Editing an antibody Fv against an anaerobic ribonucleoside-triphosphate reductase

The target is an anaerobic ribonucleoside-triphosphate reductase from Clostridiaceae, possibly a single domain of it: MKIIKRSGNIESFNLEKIRTSLENCANDVNVTLTEGDIKTILSDILSTLEKTRKDASPTSVYEIRGLIYTILINHKFETLCKAYMFEE

The starting binder is an antibody Fv: VH: EVKLLESGGGLVKPGGSLKLSCTASGIKISYKRMSWVRQIPEKRLEWVASISVQGEAEYPDSVAGRFTISRDNVRNILYLQMSSLRSEDTALYYCARLNIPNYWGQGTLVTVSS VL: DIVMTQAAFSNPVTLGTSASISCRSTKSLQKYKGYHQLYWYLQKPGQSPQLLIYQAKNLYSGVPNRFSSSGSGTDFTLRISRVEAEDVGVYYCAQGLEIPRTFGGGTKLEIK

Computed backbone of the complex, before any changes:
């Protein structure tokens, strides 16, 4: 699967970069993410993208941020969600 | 460009106090965990304080109870209040963002000597 | 506290050859399977530390790919292929797994 960056460049989708960003934000705001939390969040992102993508069309950074918002709210990570969404 | 500029270092006698400042530009420290790291004369690096986005502070045992990290979010300034200073506190003190993205200031020198 | 140990000096290296710098911790730095909270910094003469590698294997933005890190658990190695004059300085490892965050004592890299 490919991702369209804010610049318009197309790259391979990398779930590890999302994990790193979530953990940095969690540390900034004293939120503890367990291994189970991380696995569940990343799995939900991937499964949603697979269900919404026909023909392996690319996603975008904007779609990913929207998915992360929804997933974090659904898992009751409101503080982390604010930190992730309002990060510059 | 992100810049962190420390100030307030100097010579102080044992038992004395000193307040360090770090003026930040290019980042809003209110949205980031920020830290102080010191570098002792042997070039050893030691983390001495961090403050979370919510204002919760953490310290190693070596400085707990003597150092207080704080910030002014309006002026975008990070502080380190140091008290009951000892000769082993002599070091170059860095203001730092240790998480990603990573940034370090140039350091301000604190010398604790009779 | 997790103690990070490095040799104070590496052997001087010839420009264009490889260098390796070792780091050992008193406790495993693994946070999850395959994820280690190990960091590498370079402090060039007269400068502040700069991050080279985070979480054991990720190259920080702007760092040449001739830098790499290997190892797991308690033993880690920073490798510099094709050493250049600008690589001179002191290399620190650090752990980010537990408070207090701790640094190694640094390894000085010199060019022959």

All structures and outcomes here are computed predictions, and none has been checked by experiment. Antibody residues carry H: for the heavy chain or L: for the light chain, target residues have no prefix, and numbering is sequential along each chain. Each variant is built from and compared with the parent sequence, meaning the best design so far.

The site is mostly helical and polar. In the starting model, the heavy-chain loops gather around Asn24, Asn27, Asp28, Val29 and Asn30, where a helix runs into a loop. The light chain meets Glu16, Arg19, Thr20, Glu23 and Glu35.

H:Ile100Val shortens a CDR-H3 side chain that rests against Asn24. In this variant, predicted recognition of the target is far poorer. The antibody cannot be placed reliably, so there are no new contacts to read. Valine keeps the branching of isoleucine but lacks one carbon, which suggests that reach matters here. The edit is dropped.

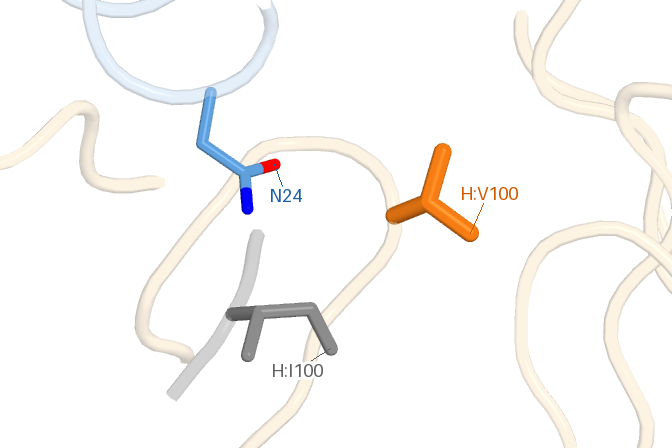
H:Ile100Val is overlaid on the parent pose beside Asn24, with the old side chain gray, the new one orange and the target blue. Here and below, any dashes link polar atoms that lie close in one sampled model; some don't hold up in repeat predictions, and the text doesn't count them.

L:Lys33Ser replaces a CDR-L1 lysine that only grazes Glu35. As far as predicted binding goes, the edit is beneficial. Serine also just brushes Glu35, and L:Gln55 loses its hydrogen bond to Thr20, so the contacts do not explain the gain. A small polar residue may simply suit this loop better than a long, flexible one. This variant becomes the parent sequence.

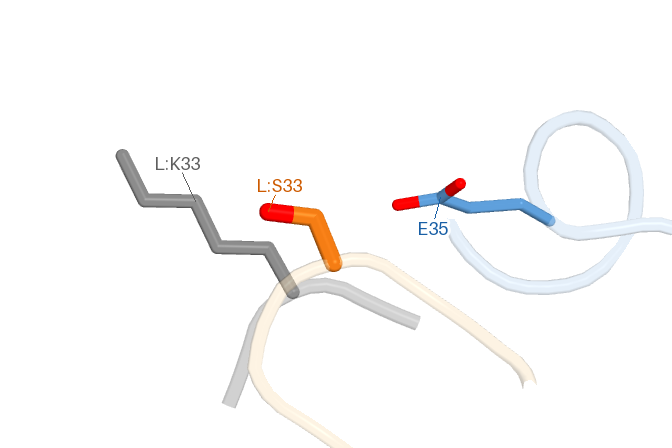
L:Lys33Ser is shown beside Glu35.

L:Tyr32Phe and L:Tyr54Arg come together. In CDR-L1, L:Tyr32 hydrogen-bonds to Glu23 and the Leu33 backbone and lies against Glu35 and Ile38, while the framework residue L:Tyr54 rests on Thr20. Computed binding for the pair is much weaker. No dependable pose emerges, and the removal of a hydroxyl cannot be separated from the exchange of a ring for a positive charge. Neither edit is kept.

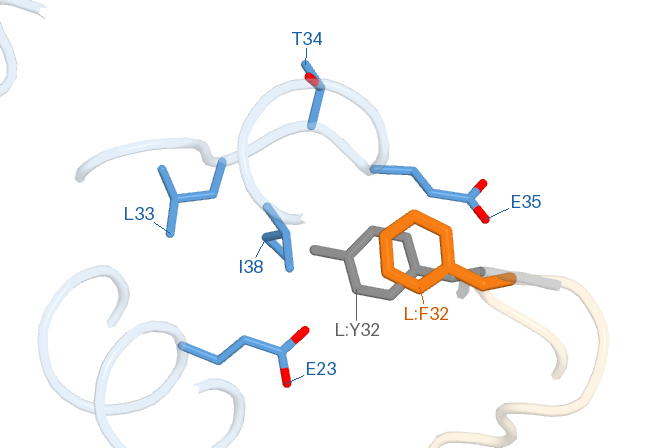
L:Tyr32Phe is overlaid on the parent pose near Glu23, Leu33, Glu35 and Ile38.

H:Tyr31Ser and L:Tyr54Ile remove two rings, one in CDR-H1 touching Phe86 and the other touching Thr20. The binder carrying them is predicted to fall far short of the parent sequence, and its placement is uncertain. Aromatic rings offer broad surfaces for packing, so losing either could be responsible. Both tyrosines stay.

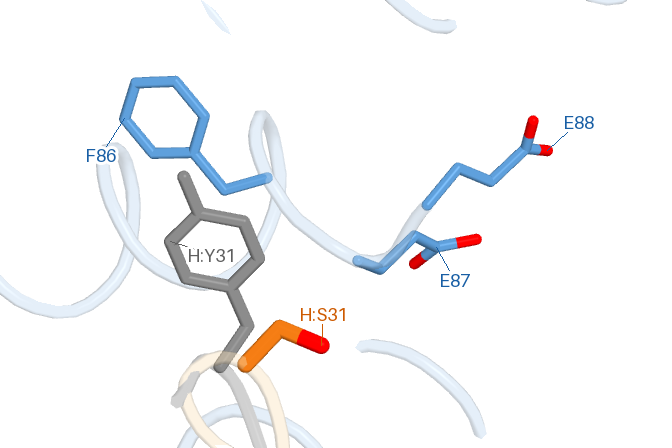
H:Tyr31Ser is overlaid on the parent pose near Phe86, Glu87 and Glu88.

H:Ile100Leu alters a residue that now lies against Thr20 and Asn24 and hydrogen-bonds to Asn24 through its backbone. As a result of the edit, much predicted affinity is lost, and no reliable complex is found. Leucine is as large as isoleucine but branches farther from the backbone. Together with the valine result, this suggests that both length and shape matter, and isoleucine is retained.

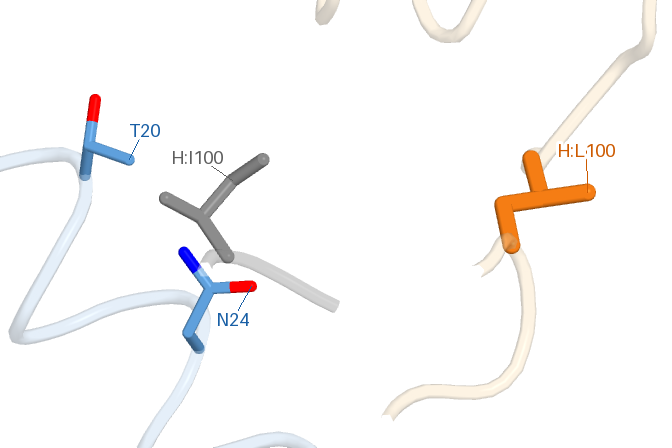
H:Ile100Leu is overlaid on the parent pose beside Thr20 and Asn24.

H:Tyr31Gln changes the ring next to Phe86, and L:Tyr35Met changes a CDR-L1 tyrosine that hydrogen-bonds to Glu16 and lies along Glu16 and Arg19. In this variant, modelled recognition is far poorer. The antibody adopts a different pose, with the methionine against Tyr69 and Met85 and the glutamine lacking a consistent partner. One or both tyrosines probably help set the original orientation, and both are kept.

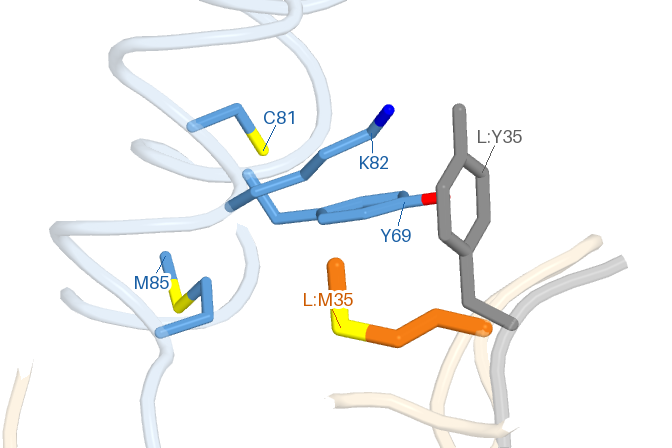
L:Tyr35Met is shown near Tyr69, Cys81, Lys82 and Met85, with the parent binder overlaid on the new pose.

H:Ser52Ala and L:Tyr32Phe each delete a hydroxyl. The CDR-H2 serine hydrogen-bonds to Asn30, and the tyrosine to Glu23 and the Leu33 backbone. For predicted binding, the pair is beneficial. Alanine makes only glancing contact with Asp28 and Asn30, while phenylalanine settles against Thr34, Glu35 and Ile38. Polar groups must shed water to bond at an interface, so these hydroxyls may have contributed little overall, though neither edit can be credited alone. The result also casts suspicion on L:Tyr54Arg in the earlier pairing with L:Tyr32Phe. H:Ser52Ala and L:Tyr32Phe join L:Lys33Ser in the parent sequence.

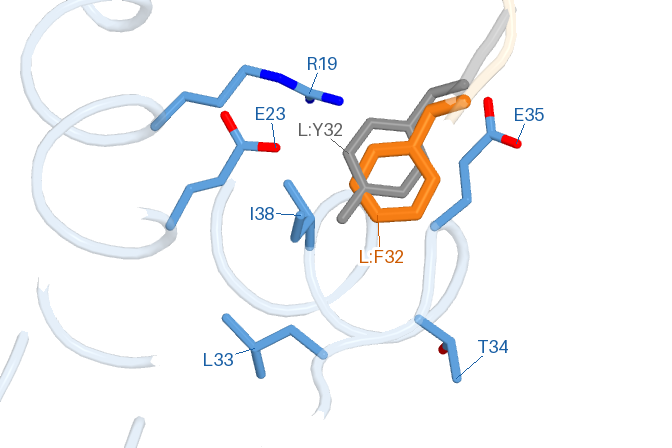
L:Tyr32Phe is shown among Glu23, Leu33, Thr34, Glu35 and Ile38.

L:Phe32Tyr returns a hydroxyl to the ring touching Thr34, Glu35 and Ile38, while L:Tyr35Phe takes one from the residue that bonds to Glu16 and touches Arg19. The computed result is much weaker binding. The pose shifts: L:Tyr32 regains its bonds to Glu23 and Leu33, L:Phe35 lies against Arg19 and Glu23 with no bond to Glu16, and L:Gln55 loses a hydrogen bond it had formed with Glu23. The missing Glu16 bond is a plausible cause, although it is not isolated. The pair is discarded.

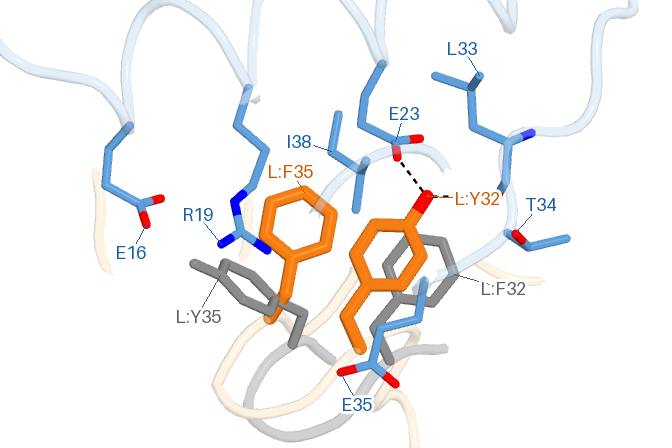
L:Phe32Tyr and L:Tyr35Phe are shown with Glu16, Arg19, Glu23, Leu33 and Glu35.

H:Glu56Asp shortens a CDR-H2 residue that skims Asn30, and L:Phe32Ala removes the ring covering Thr34, Glu35 and Ile38. This binder is predicted to underperform the parent sequence. Aspartate gains a hydrogen bond to Asn30, but alanine makes no lasting contact, and L:Ser33 trades a backbone hydrogen bond to Glu35 for simple packing. Losing the ring probably outweighs the new bond. Neither edit goes forward.

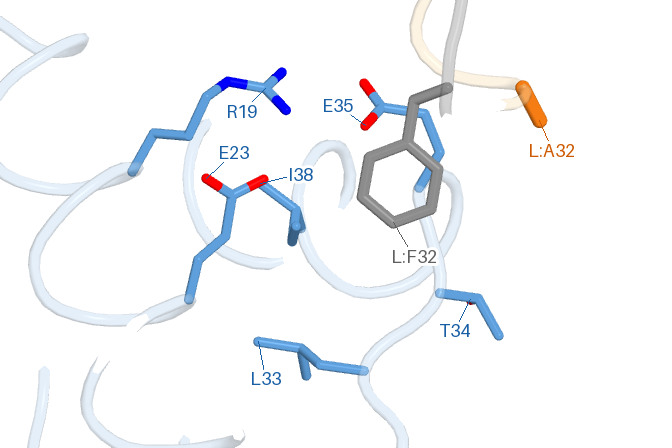
L:Phe32Ala is shown near Glu23, Thr34, Glu35 and Ile38.

L:Ser33Asp changes the residue whose backbone bonds to Glu35, and L:Tyr35His changes the partner of Glu16 and Arg19. With these edits, a great deal of predicted affinity is lost, and the pose is unresolved. Aspartate could be repelled by Glu35, or histidine could be too short to reach Glu16. The parent sequence stands.

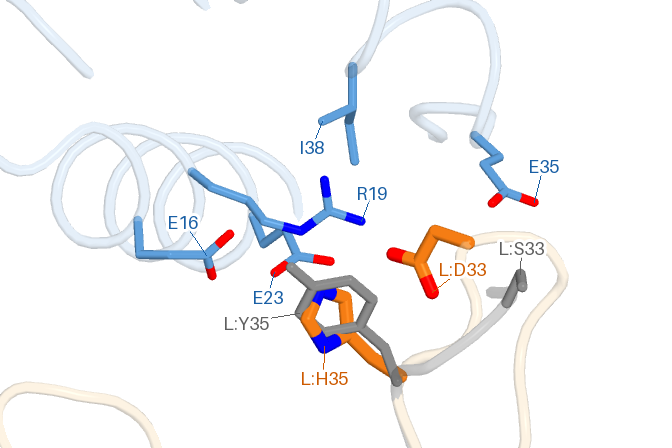
L:Ser33Asp and L:Tyr35His are overlaid on the parent pose near Glu16, Arg19 and Glu35.

H:Arg33Ser and H:Arg97Ala remove two positive charges. In CDR-H1, H:Arg33 lies against Asn27 and Asp28, hydrogen-bonds to Asn30 and to both the side chain and backbone of Asn27, and bonds to Asp28 through its own backbone. In CDR-H3, H:Arg97 forms a salt bridge with Asp28. In this variant, recognition is expected to be far poorer. No trustworthy pose remains, likely because such small side chains cannot sustain the polar network around Asp28. Both arginines stay.

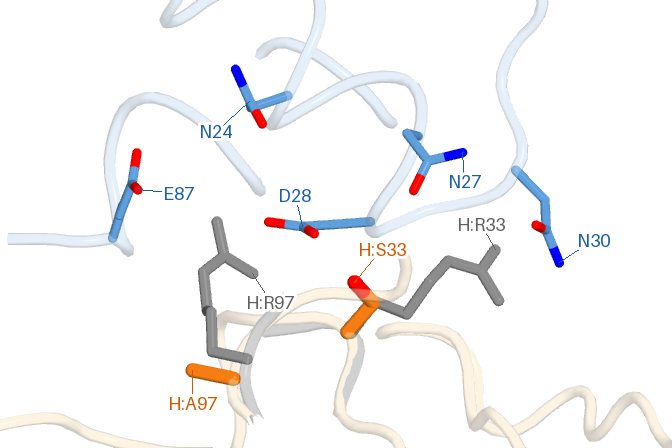
H:Arg33Ser and H:Arg97Ala are overlaid on the parent pose around Asn27, Asp28 and Asn30.

L:Tyr35Trp enlarges the ring that meets Glu16 and Arg19, and L:Tyr54Phe trims a residue now only lightly touching Thr20. As far as modelled binding goes, the pair is strongly detrimental. Tryptophan lies against Glu16 and Arg19 but makes no hydrogen bond to Glu16. Phenylalanine presses on Thr20, and L:Gln55 regains its bond to Thr20. Added contacts do not guarantee improvement, and the Glu16 bond is again a suspect, though either edit could be at fault. Both are dropped.

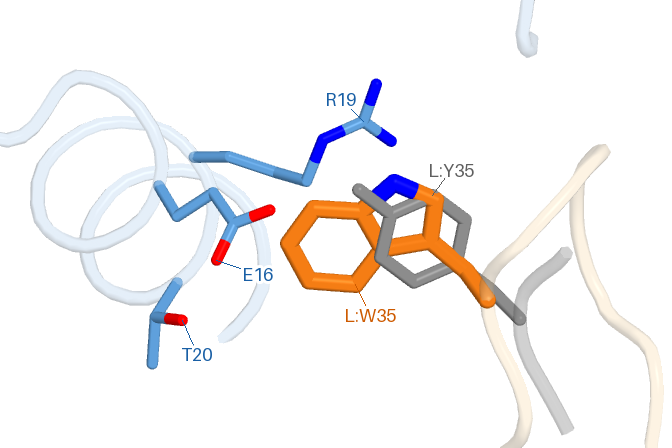
L:Tyr35Trp is shown with Glu16, Arg19 and Thr20.

H:Ile100Leu, at the contact with Thr20 and Asn24, is combined with L:Phe32Tyr, at the contact with Thr34, Glu35 and Ile38. Computed binding is much weaker, with no well-defined complex. The leucine caused a large loss alone in an earlier parent sequence, so this variant says little about the tyrosine. It is set aside.

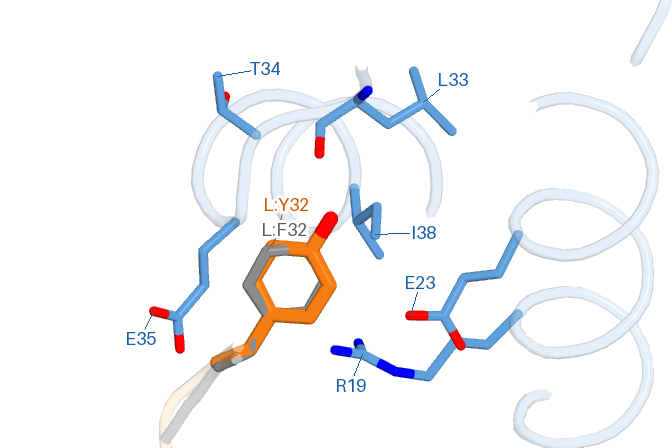
L:Phe32Tyr is overlaid on the parent pose near Glu23, Thr34, Glu35 and Ile38.

H:Ile100Leu is then made alone in the current parent sequence, where isoleucine still meets Thr20 and Asn24. The binder carrying it is predicted to underperform by a wide margin, again without a credible pose. The apparent need for isoleucine's shape thus persists after the changes at H:52 and L:32, and the edit is rejected.

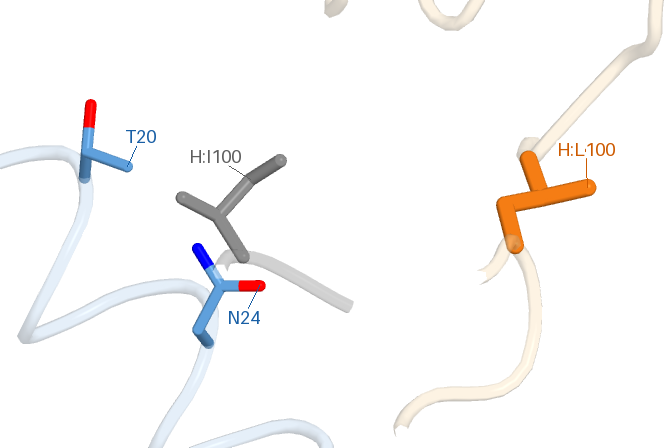
H:Ile100Leu is overlaid on the current parent pose with Thr20 and Asn24.

H:Glu56Ile and L:Tyr54Arg replace residues in marginal contact with Asn30 and Thr20, respectively. As a result, predicted affinity falls steeply, and the antibody has no reliable placement. Every variant altering L:Tyr54 has fared poorly, hinting at a role beyond its slight contact, perhaps in supporting nearby loops. Each carried a second edit, however, so this remains uncertain. The parent sequence is unchanged.

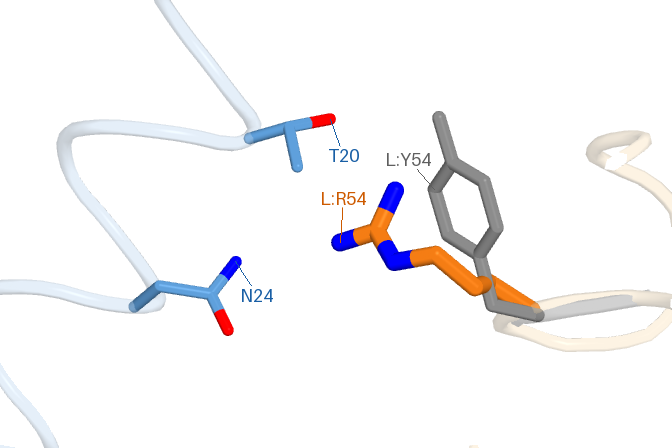
L:Tyr54Arg is overlaid on the parent pose near Thr20 and Asn24.

H:Ala52Asp adds a charge where alanine brushes Asp28 and Asn30, and L:Phe32Tyr adds a hydroxyl to the ring on Thr34, Glu35 and Ile38. In this variant, predicted recognition is far poorer, and the pose cannot be settled. Earlier parent sequences accommodated L:Tyr32, so the likelier cause is an aspartate placed close to the like-charged Asp28. Neither edit is adopted.

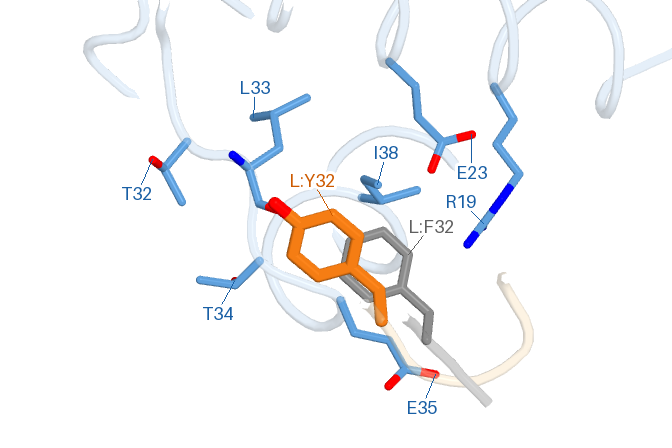
L:Phe32Tyr is overlaid on the parent pose among Glu23, Leu33, Thr34, Glu35 and Ile38.

H:Glu56Gln removes the charge from the side chain skimming Asn30 while keeping its size. For predicted binding, the edit is about neutral. Glutamine touches Asn30 just as lightly, suggesting that this charge contributes little. With no clear gain, the parent sequence keeps its glutamate.

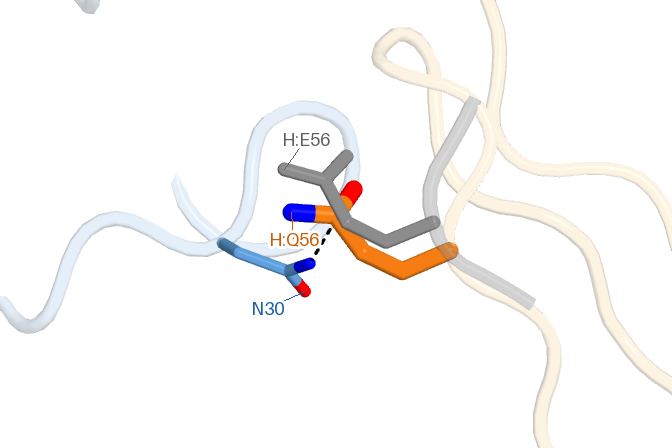
H:Glu56Gln is shown beside Asn30.

H:Arg33Asn replaces the arginine that engages Asn27, Asp28 and Asn30, this time leaving H:Arg97 in place. Computed binding is much weaker, and no convincing pose is found. Asparagine can form hydrogen bonds, but it presumably lacks the reach and charge this position needs. The edit is dropped.

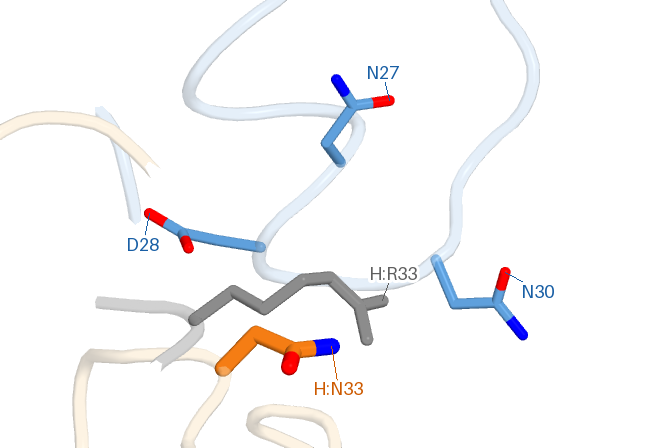
H:Arg33Asn is overlaid on the parent pose with Asn27, Asp28 and Asn30.

The best design overall carries H:Ser52Ala, L:Tyr32Phe and L:Lys33Ser. It is predicted to bind far better than the starting antibody, with moderate confidence in the modelled interface.

Its sequence is: VH: EVKLLESGGGLVKPGGSLKLSCTASGIKISYKRMSWVRQIPEKRLEWVASIAVQGEAEYPDSVAGRFTISRDNVRNILYLQMSSLRSEDTALYYCARLNIPNYWGQGTLVTVSS VL: DIVMTQAAFSNPVTLGTSASISCRSTKSLQKFSGYHQLYWYLQKPGQSPQLLIYQAKNLYSGVPNRFSSSGSGTDFTLRISRVEAEDVGVYYCAQGLEIPRTFGGGTKLEIK

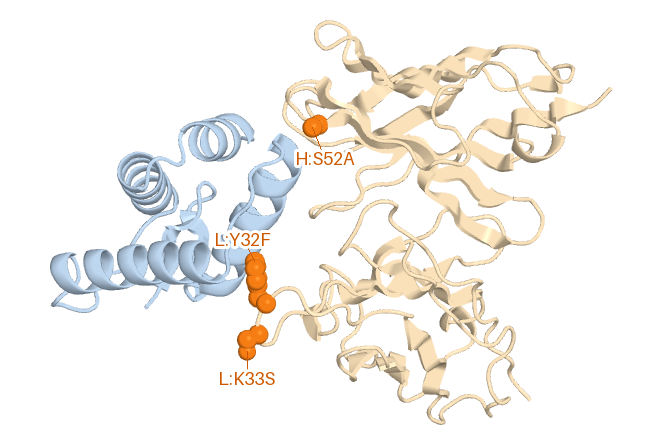
The whole final complex is shown with the target pale blue, the binder pale orange, and H:Ser52Ala, L:Tyr32Phe and L:Lys33Ser as orange spheres.

For this target, the predictions favor a heavy chain that surrounds Asn27 to Asn30 with polar partners. H:Arg33 supplies a long, positive side chain, H:Arg97 pairs with Asp28, and H:Asn99 bonds to Asn27 and Asp28, while H:Val53 and H:Gln54 engage the backbone at Asp28 and Val29. Of these, only H:Arg33 is tested alone. Next to Thr20 and Asn24, H:100 calls for isoleucine over even its close relatives. H:Tyr31 and the untested H:Lys32 extend the interface to Phe86 and Glu87.

On the light chain, the predictions favor tyrosine at L:35 to bond with Glu16, serine over lysine at L:33, and a ring at L:32 against Thr34, Glu35 and Ile38, best as phenylalanine together with a small, neutral H:Ala52. L:Gln55 bonds to Glu23, and L:Tyr54 is safest left alone, whereas the heavy chain tolerates glutamine at H:56. The models argue against shortening the arginines, reshaping H:Ile100 and, less certainly, removing the aromatic contacts or adding aspartate beside Asp28 or Glu35.